Q: The target is a Tsi6 family immunity protein from Capnocytophaga.

Target sequence: MYIPLERNLTRKYFRELLARAIELTEKEIEATPSLLIYKSILNQLYDINKRVVEEGRTFSNEEAHQRYTIGTIAIRYFDGYEGFEYADILTDISYGISKYSNIPES

Starting nanobody, numbered sequentially along the chain: QVQLVEYGGGSVQAGGYLRLSCVASGSISSIFIMGWYRQAPGKERELVASIDDDGRTDYADSVKGRFTISRDNAKNTVYLQMNSLKPEDTAVYYCAALSEKEPGKQYWGQGTQVTVSS

Folding the sequences together gives this model.
């Protein structure tokens, strides 16, 4: 069952959400390979995994929003899908980018 | 409604360069992300590069370091600078745009041919 990142603000749960978002996005790309939105999201999720999780790079909130648009995409593009877990996960990841290095592992 | 028109295609020798442009018109205030796709004969259309309202760019691995996407908001135009062109870059290049009002709906241009000779 999905719970918001705010309710379990840990690096472990952030990584779990990131892995889930990648999986869901890959499934959407397989279903609709010509859609720009999912390819763009996937490339961003991979970059987040590399820079934030693997390399430990810290981002200010402003830097994160300049580099990553997945939160904006979730709000603008999926707004008509109330209760849509995928959009909620993308928003959580966007929120967590700047917090990852400063929150507990678990 | 959004209309997209590509310009700048043509024939060049390997190692050359081209600059494509895509001009958007119509209900453009709702456009949120734009990008370039390409399709070679007998192959599936593939994403080359994308750029959003905030200037965030993404590239296919096959073009990183050689192609640069940019935009001019005043002209509602997106560009693809293609350097160090290879015969493998030969394709019809399509501009695409996403509107925030219709999730899953993507607008396409008519395409412009790029041919790279060895």
């Amino acid at each position: 069952m999905y719970i918001p990142l705010e309710r379990n603000l840990t690096r472990k749960y952030f990584r779990e959400l990131l892995a889930r978002a990648i999986e869901l996005t890959e499934k959407e790309i397989e279903a609709t390979p010509s859609l720009l939105i999912y390819k763009s999201i996937l490339n961003q999720l991979y970059d987040i995994n590399k820079r934030v999780v693997e390399e430990g790079r810290t981002f200010s909130n402003e830097e994160a929003h300049q580099r990553y648009t997945i939160g904006t995409i979730a709000i603008r593009y999926f707004d008509g899908y109330e209760g849509f877990e995928y959009a909620d996960i993308l928003t959580d990841i966007s929120y967590g980018i700047s917090k990852y290095s400063n929150i507990p592992e678990s | 409604q959004v209309q997209l028109v590509e310009y700048g295609g043509g024939s060049v020798q390997a190692g050359g360069y081209l600059r494509l442009s895509c001009v958007a018109s119509g209900s453009i205030s709702s456009i949120f992300i734009m990008g370039w796709y390409r399709q070679a004969p007998g192959k599936e259309r593939e994403l080359v590069a994308s750029i959003d309202d905030d200037g965030r760019t993404d590239y296919a691995d096959s073009v990183k370091g050689r192609f640069t996407i940019s935009r001019d908001n005043a002209k509602n135009t997106v560009y693809l600078q293609m350097n160090s062109l290879k015969p493998e870059d030969t394709a019809v290049y399509y501009c695409a745009a996403l509107s925030e009002k219709e999730p899953g709906k993507q607008y396409w241009g008519q395409g412009t041919q790029v041919t790279v000779s060895s």

A: All structures and outcomes here come from a prediction model rather than measurement, and real binding may differ.

Q: The first round makes I33P + L98R, in the nanobody's CDR1 and CDR3. The starting design has no reliable pose, so neither old residue has known contacts. Should this be considered a downgrade?

A: Yes, a predicted downgrade. Proline restricts the backbone and arginine adds charge, but the variant also lacks a pose, so contacts cannot explain the result.

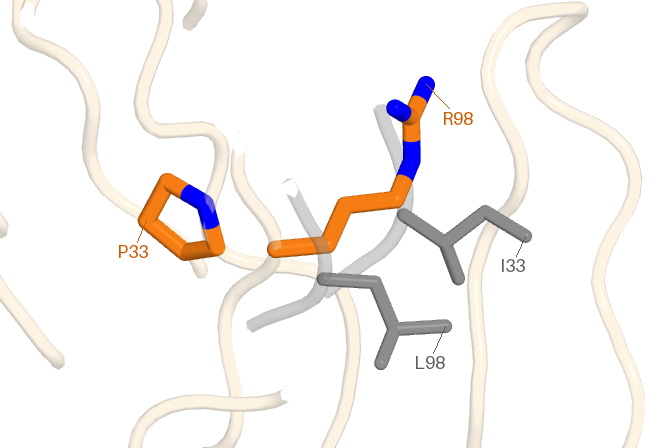
I33P + L98R, superposed with old side chains gray and new ones orange; no target residue, blue elsewhere, is close enough to draw. Dashes in these pictures mark polar contacts in a single prediction; only those that persist from model to model count as bonds in the text.

Q: Is A96V + Q106Y, enlarging two CDR3 residues with no established partners, predicted to strengthen or weaken binding?

A: To weaken it. The added bulk brings no dependable placement on the target.

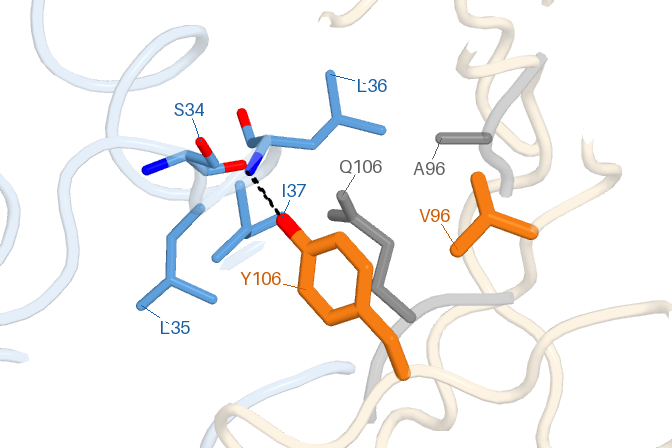
A96V + Q106Y with target S34, L35, L36 and I37.

Q: D52E + D58L lengthens one CDR2 acid and makes another hydrophobic, neither having assignable contacts. Would that disrupt binding?

A: No, predicted binding looks undisturbed, though the pose is still uncertain. The start remains the incumbent.

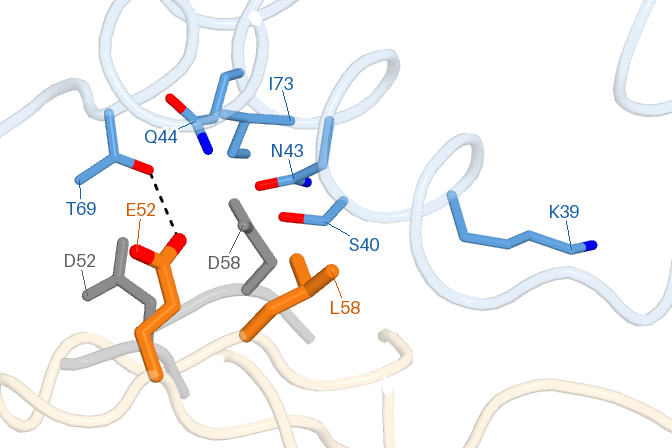
D52E + D58L with target K39, S40, N43 and Q44.

Q: I33A + D53E trims a CDR1 residue and extends a CDR2 acid, again without known partners. Is that a downgrade?

A: Yes, the model rates it lower. Alanine offers less surface for packing, but no trustworthy complex shows whether that matters.

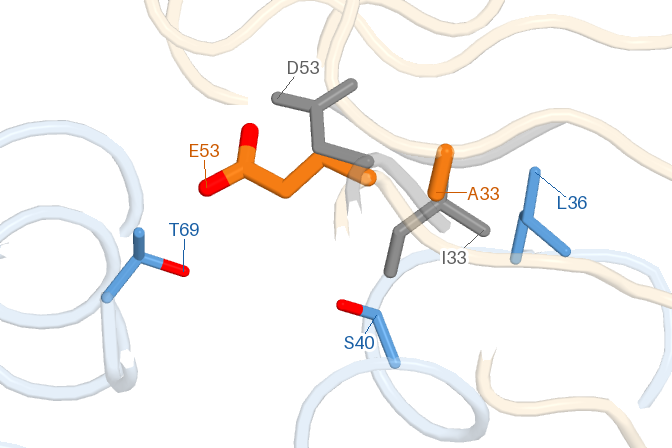
I33A + D53E, superposed, with target L36, S40 and T69.

Q: Does P103R, at a CDR3 proline with no defined contacts, strengthen or weaken predicted binding?

A: Neither; it stays about the same. A freer backbone and a positive charge leave the pose unresolved, and the proline stays.

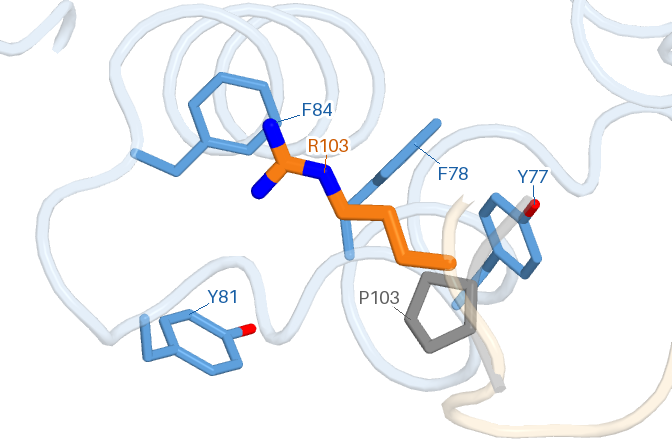
P103R with target Y77, F78, Y81 and F84.

Q: Would I33F + E100M disrupt binding? It adds a ring to CDR1 and removes a CDR3 charge, at positions not yet placed against the target.

A: Yes, predicted binding suffers. No credible pose emerges, and the cost cannot be assigned to either replacement.

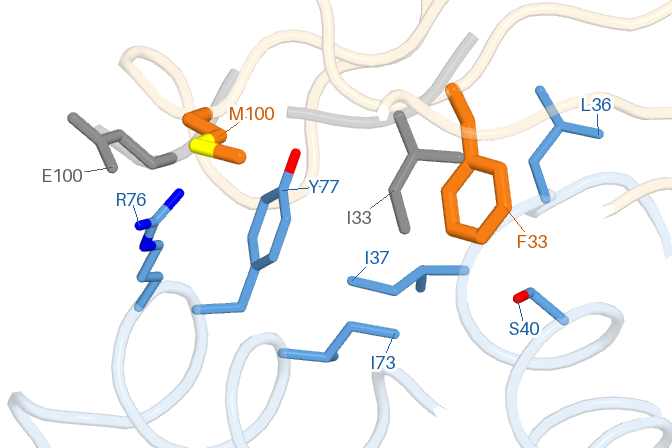
I33F + E100M with target L36, I37, S40, I73, R76 and Y77.

Q: L98I moves the branch point of a CDR3 side chain whose partners are unknown. Does it count as a downgrade?

A: No, essentially a lateral move in the prediction. The placement remains unsettled and leucine is retained.

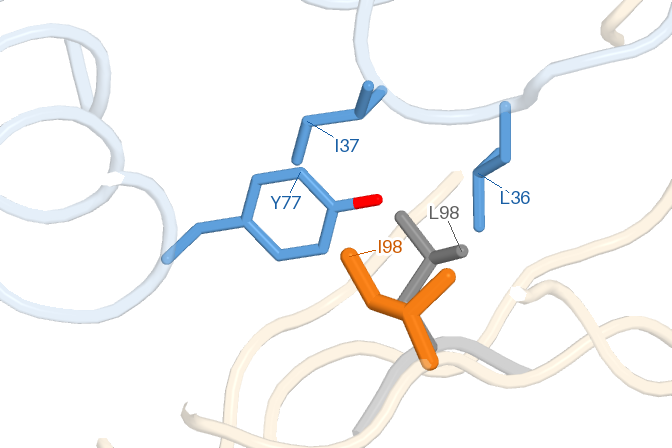
L98I with target L36, I37 and Y77.

Q: What about D58T + P103A, removing a CDR2 charge and the CDR3 proline, both still without clear contacts? Stronger or weaker?

A: Predicted to be weaker. With no convincing pose, the reason is unclear.

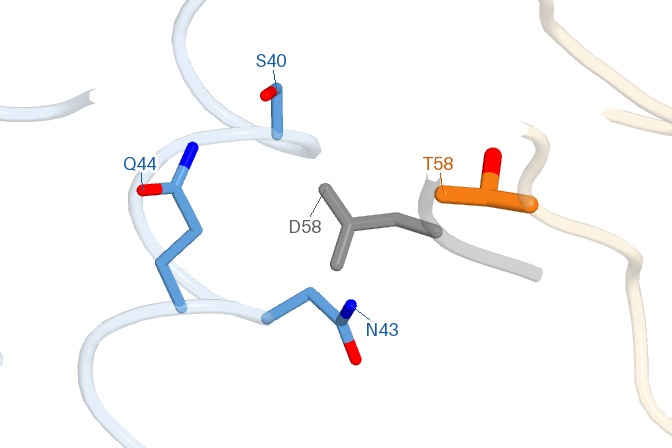
D58T with target S40, N43 and Q44.

Q: F32L + E100L puts leucine in place of a CDR1 ring and a CDR3 acid, neither with an identifiable partner. Would it disrupt binding?

A: No, it greatly enhances predicted binding and becomes the incumbent. A defined pose appears. Binder L32 rests against target S40 and I73, while binder L100 meets target T72 and hydrogen-bonds through its backbone to target R76. Leucine may fit these helical surfaces better than a rigid ring or a charge that is costly to bury, though the two contributions cannot be separated.

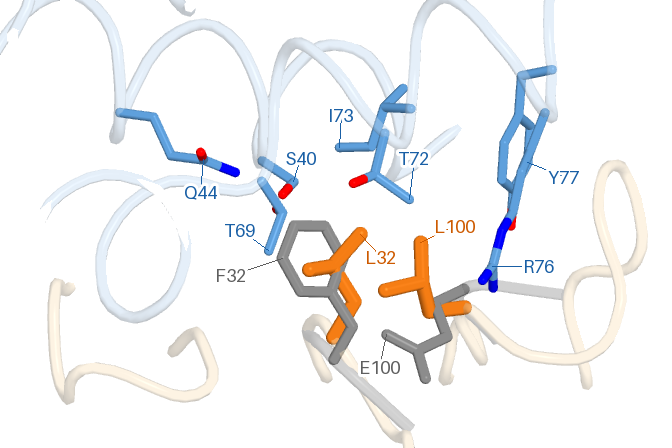
F32L + E100L, superposed, with target S40, T69, T72, I73 and R76.

Q: Next is D54Q + K101G. In CDR2, D54 forms a salt bridge with target R67 but sits near the like charge of target D47. In CDR3, K101 has no steady contact. Is this a downgrade?

A: No, a predicted upgrade, and both are carried forward. Binder Q54 lies against target R67 and hydrogen-bonds to the backbone of target Q66, while G101 only grazes target R76. Binder R56 and P103 lose their packing with target N43 and R76, respectively. Relieving the repulsion may outweigh losing the salt bridge, and glycine may ease the loop's turn, but neither is tested alone.

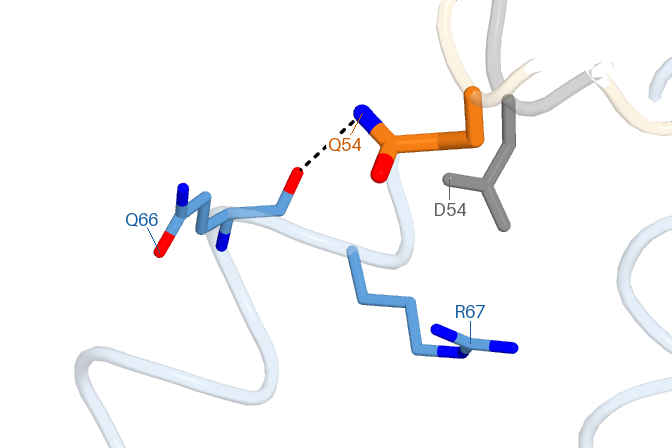
D54Q with target Q66 and R67.

Q: In CDR1, L32 now contacts target S40, T69 and I73, and I33 contacts target L36, K39 and S40. Is L32F + I33F expected to strengthen or weaken binding?

A: To weaken it greatly. F33 keeps the same partners, but F32 retains only target I73. Binder Q54 leaves target R67, although binder Y37 gains a hydrogen bond to the backbone of target L36. Two neighboring rings may be too bulky for the loop to seat well.

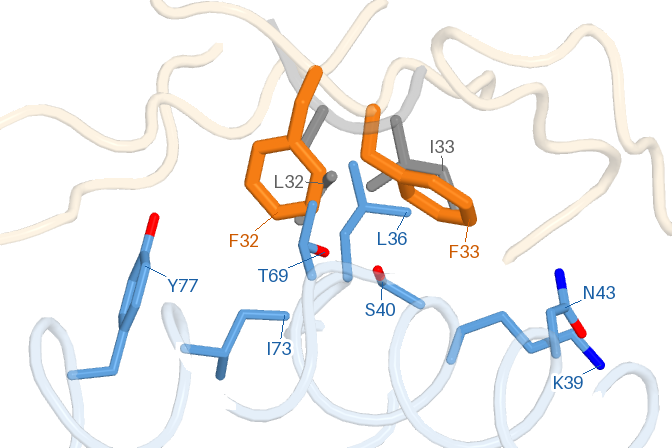
L32F + I33F with target L36, K39, S40, T69 and I73.

Q: Would G104I disrupt binding? That CDR3 glycine just brushes target Y77.

A: No, it improves predicted binding and joins the incumbent. I104 packs against target R76 and Y77, plausibly filling space that glycine leaves empty. Binder L100 picks up target T69, the G101 backbone bonds to target R76, and binder Y37 bonds to the backbone of target P33. In exchange, binder L32 loses target I73, and binder Q54 and R56 lose their hydrogen bonds to the backbones of target Q66 and R67.

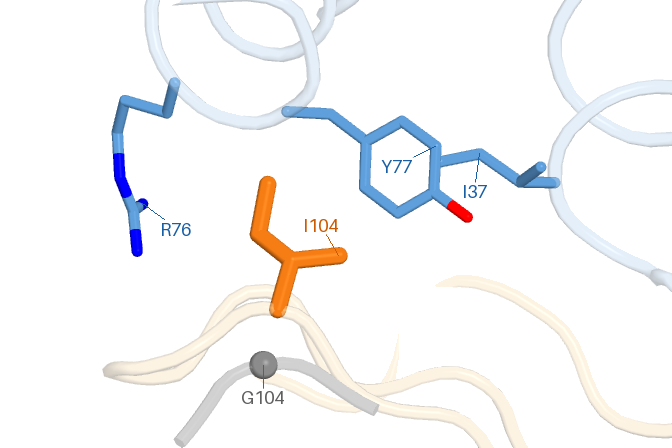
G104I with target I37, R76 and Y77.

Q: L32F + Q54D restores two starting residues. L32 currently sits against target S40 and T69, and Q54 against target R67. Is that a downgrade?

A: Yes, a large one in the prediction. F32 touches target I73 instead, and D54 hardly reaches target R67, with no salt bridge. Binder Q106 gains contact with target L35. The ring may shift CDR1 while the acid gains little from its charge, so either could contribute.

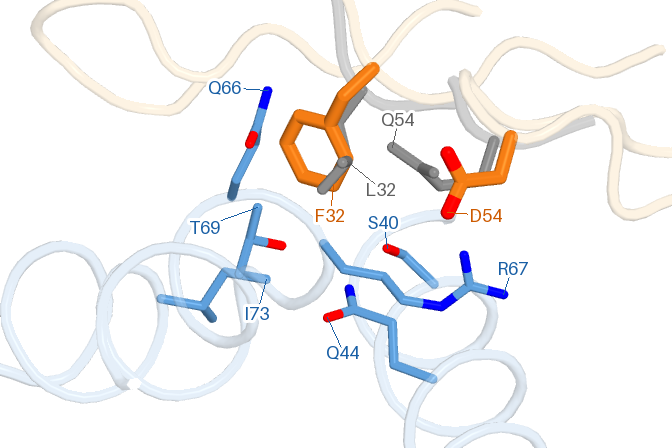
L32F + Q54D with target S40, Q66, R67, T69 and I73.

Q: L32F + G35D changes that same leucine, by target S40 and T69, and a CDR1 glycine that skims target L36. Stronger or weaker binding?

A: Predicted to be far weaker, and the pose is no longer reliable. Aspartate may place a charge against the hydrophobic target L36. Phenylalanine at 32 is again suspect, though it always returns alongside another replacement.

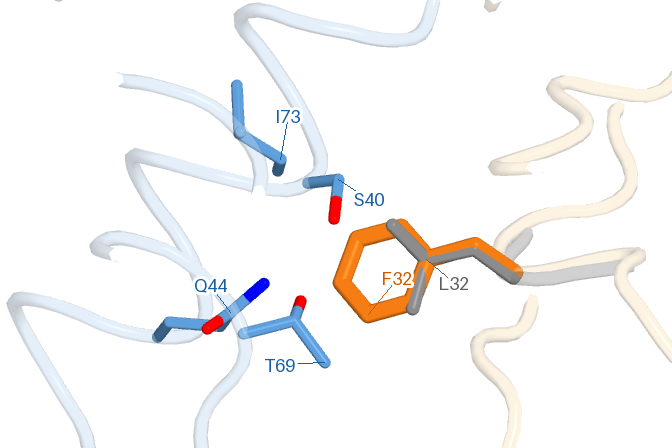
L32F, overlaid on the earlier pose, with target S40, Q44, T69 and I73.

Q: Would D58L + Q106V disrupt binding? In CDR2, D58 packs and forms a salt bridge with target K39. In CDR3, Q106 lies against target L36 and hydrogen-bonds to the backbones of target S34 and L36.

A: Yes, severely in the model, which loses any dependable pose. Neither new side chain can make those polar bonds, the likely reason. D58L appears harmless earlier, alongside D52E, but that design has no defined interface to lose.

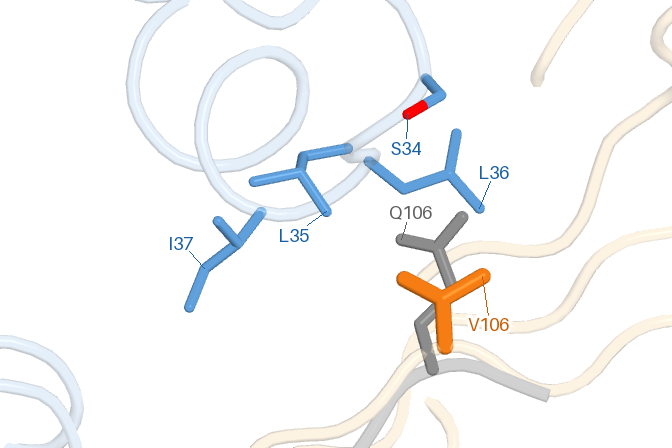
Q106V, overlaid on the earlier pose, with target S34, L35, L36 and I37.

Q: In CDR1, I33 nestles against target L36, K39 and S40. In CDR3, L100 contacts target T69, and its backbone bonds to target R76. Should I33K + L100F be considered a downgrade?

A: Yes, a steep predicted downgrade, leaving no trustworthy pose. Lysine could be repelled by target K39, and the ring could crowd CDR3, but their effects are not isolated.

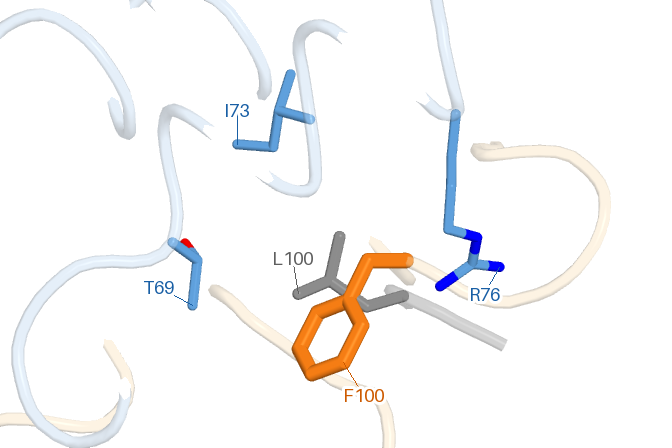
I33K + L100F, overlaid on the earlier pose, with target T69, I73 and R76.

Q: Which design is best overall?

A: The one carrying F32L + D54Q + E100L + K101G + G104I. It has a confident modelled interface and is predicted to bind far better than the start.

Final sequence: QVQLVEYGGGSVQAGGYLRLSCVASGSISSILIMGWYRQAPGKERELVASIDDQGRTDYADSVKGRFTISRDNAKNTVYLQMNSLKPEDTAVYYCAALSLGEPIKQYWGQGTQVTVSS

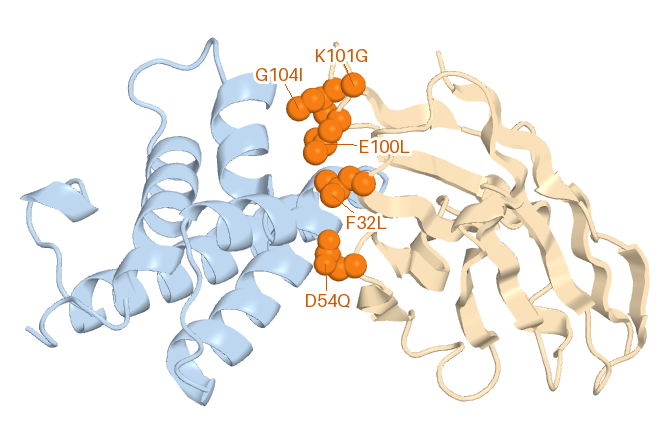
The final complex, target pale blue and binder pale orange, with side chains that differ from the start as orange spheres.

Q: What does this target want from a binder?

A: The predictions favor aliphatic side chains against its helices: binder L32 on target S40 and T69, I33 on target L36, K39 and S40, L98 on target L36 and I37, L100 on target T69, and I104 on target R76 and Y77. Only the gain from I104 is shown by a single replacement.

Polar contacts surround that packing. Target R76 takes hydrogen bonds from the backbones of binder L100 and G101, plus a salt bridge from binder E102. Binder D58 pairs with target K39, which framework L47 also touches, and binder R56 pairs with target D47. Binder Y37 and Q106 hydrogen-bond to the target backbone between P33 and L36, and neutral Q54 is favored beside target R67.

The predictions argue against phenylalanine at binder positions 32, 33 and 100, charges at 33 and 35, an acid at 54, and hydrophobic residues at 58 and 106. These warnings all come from paired replacements, so each is provisional.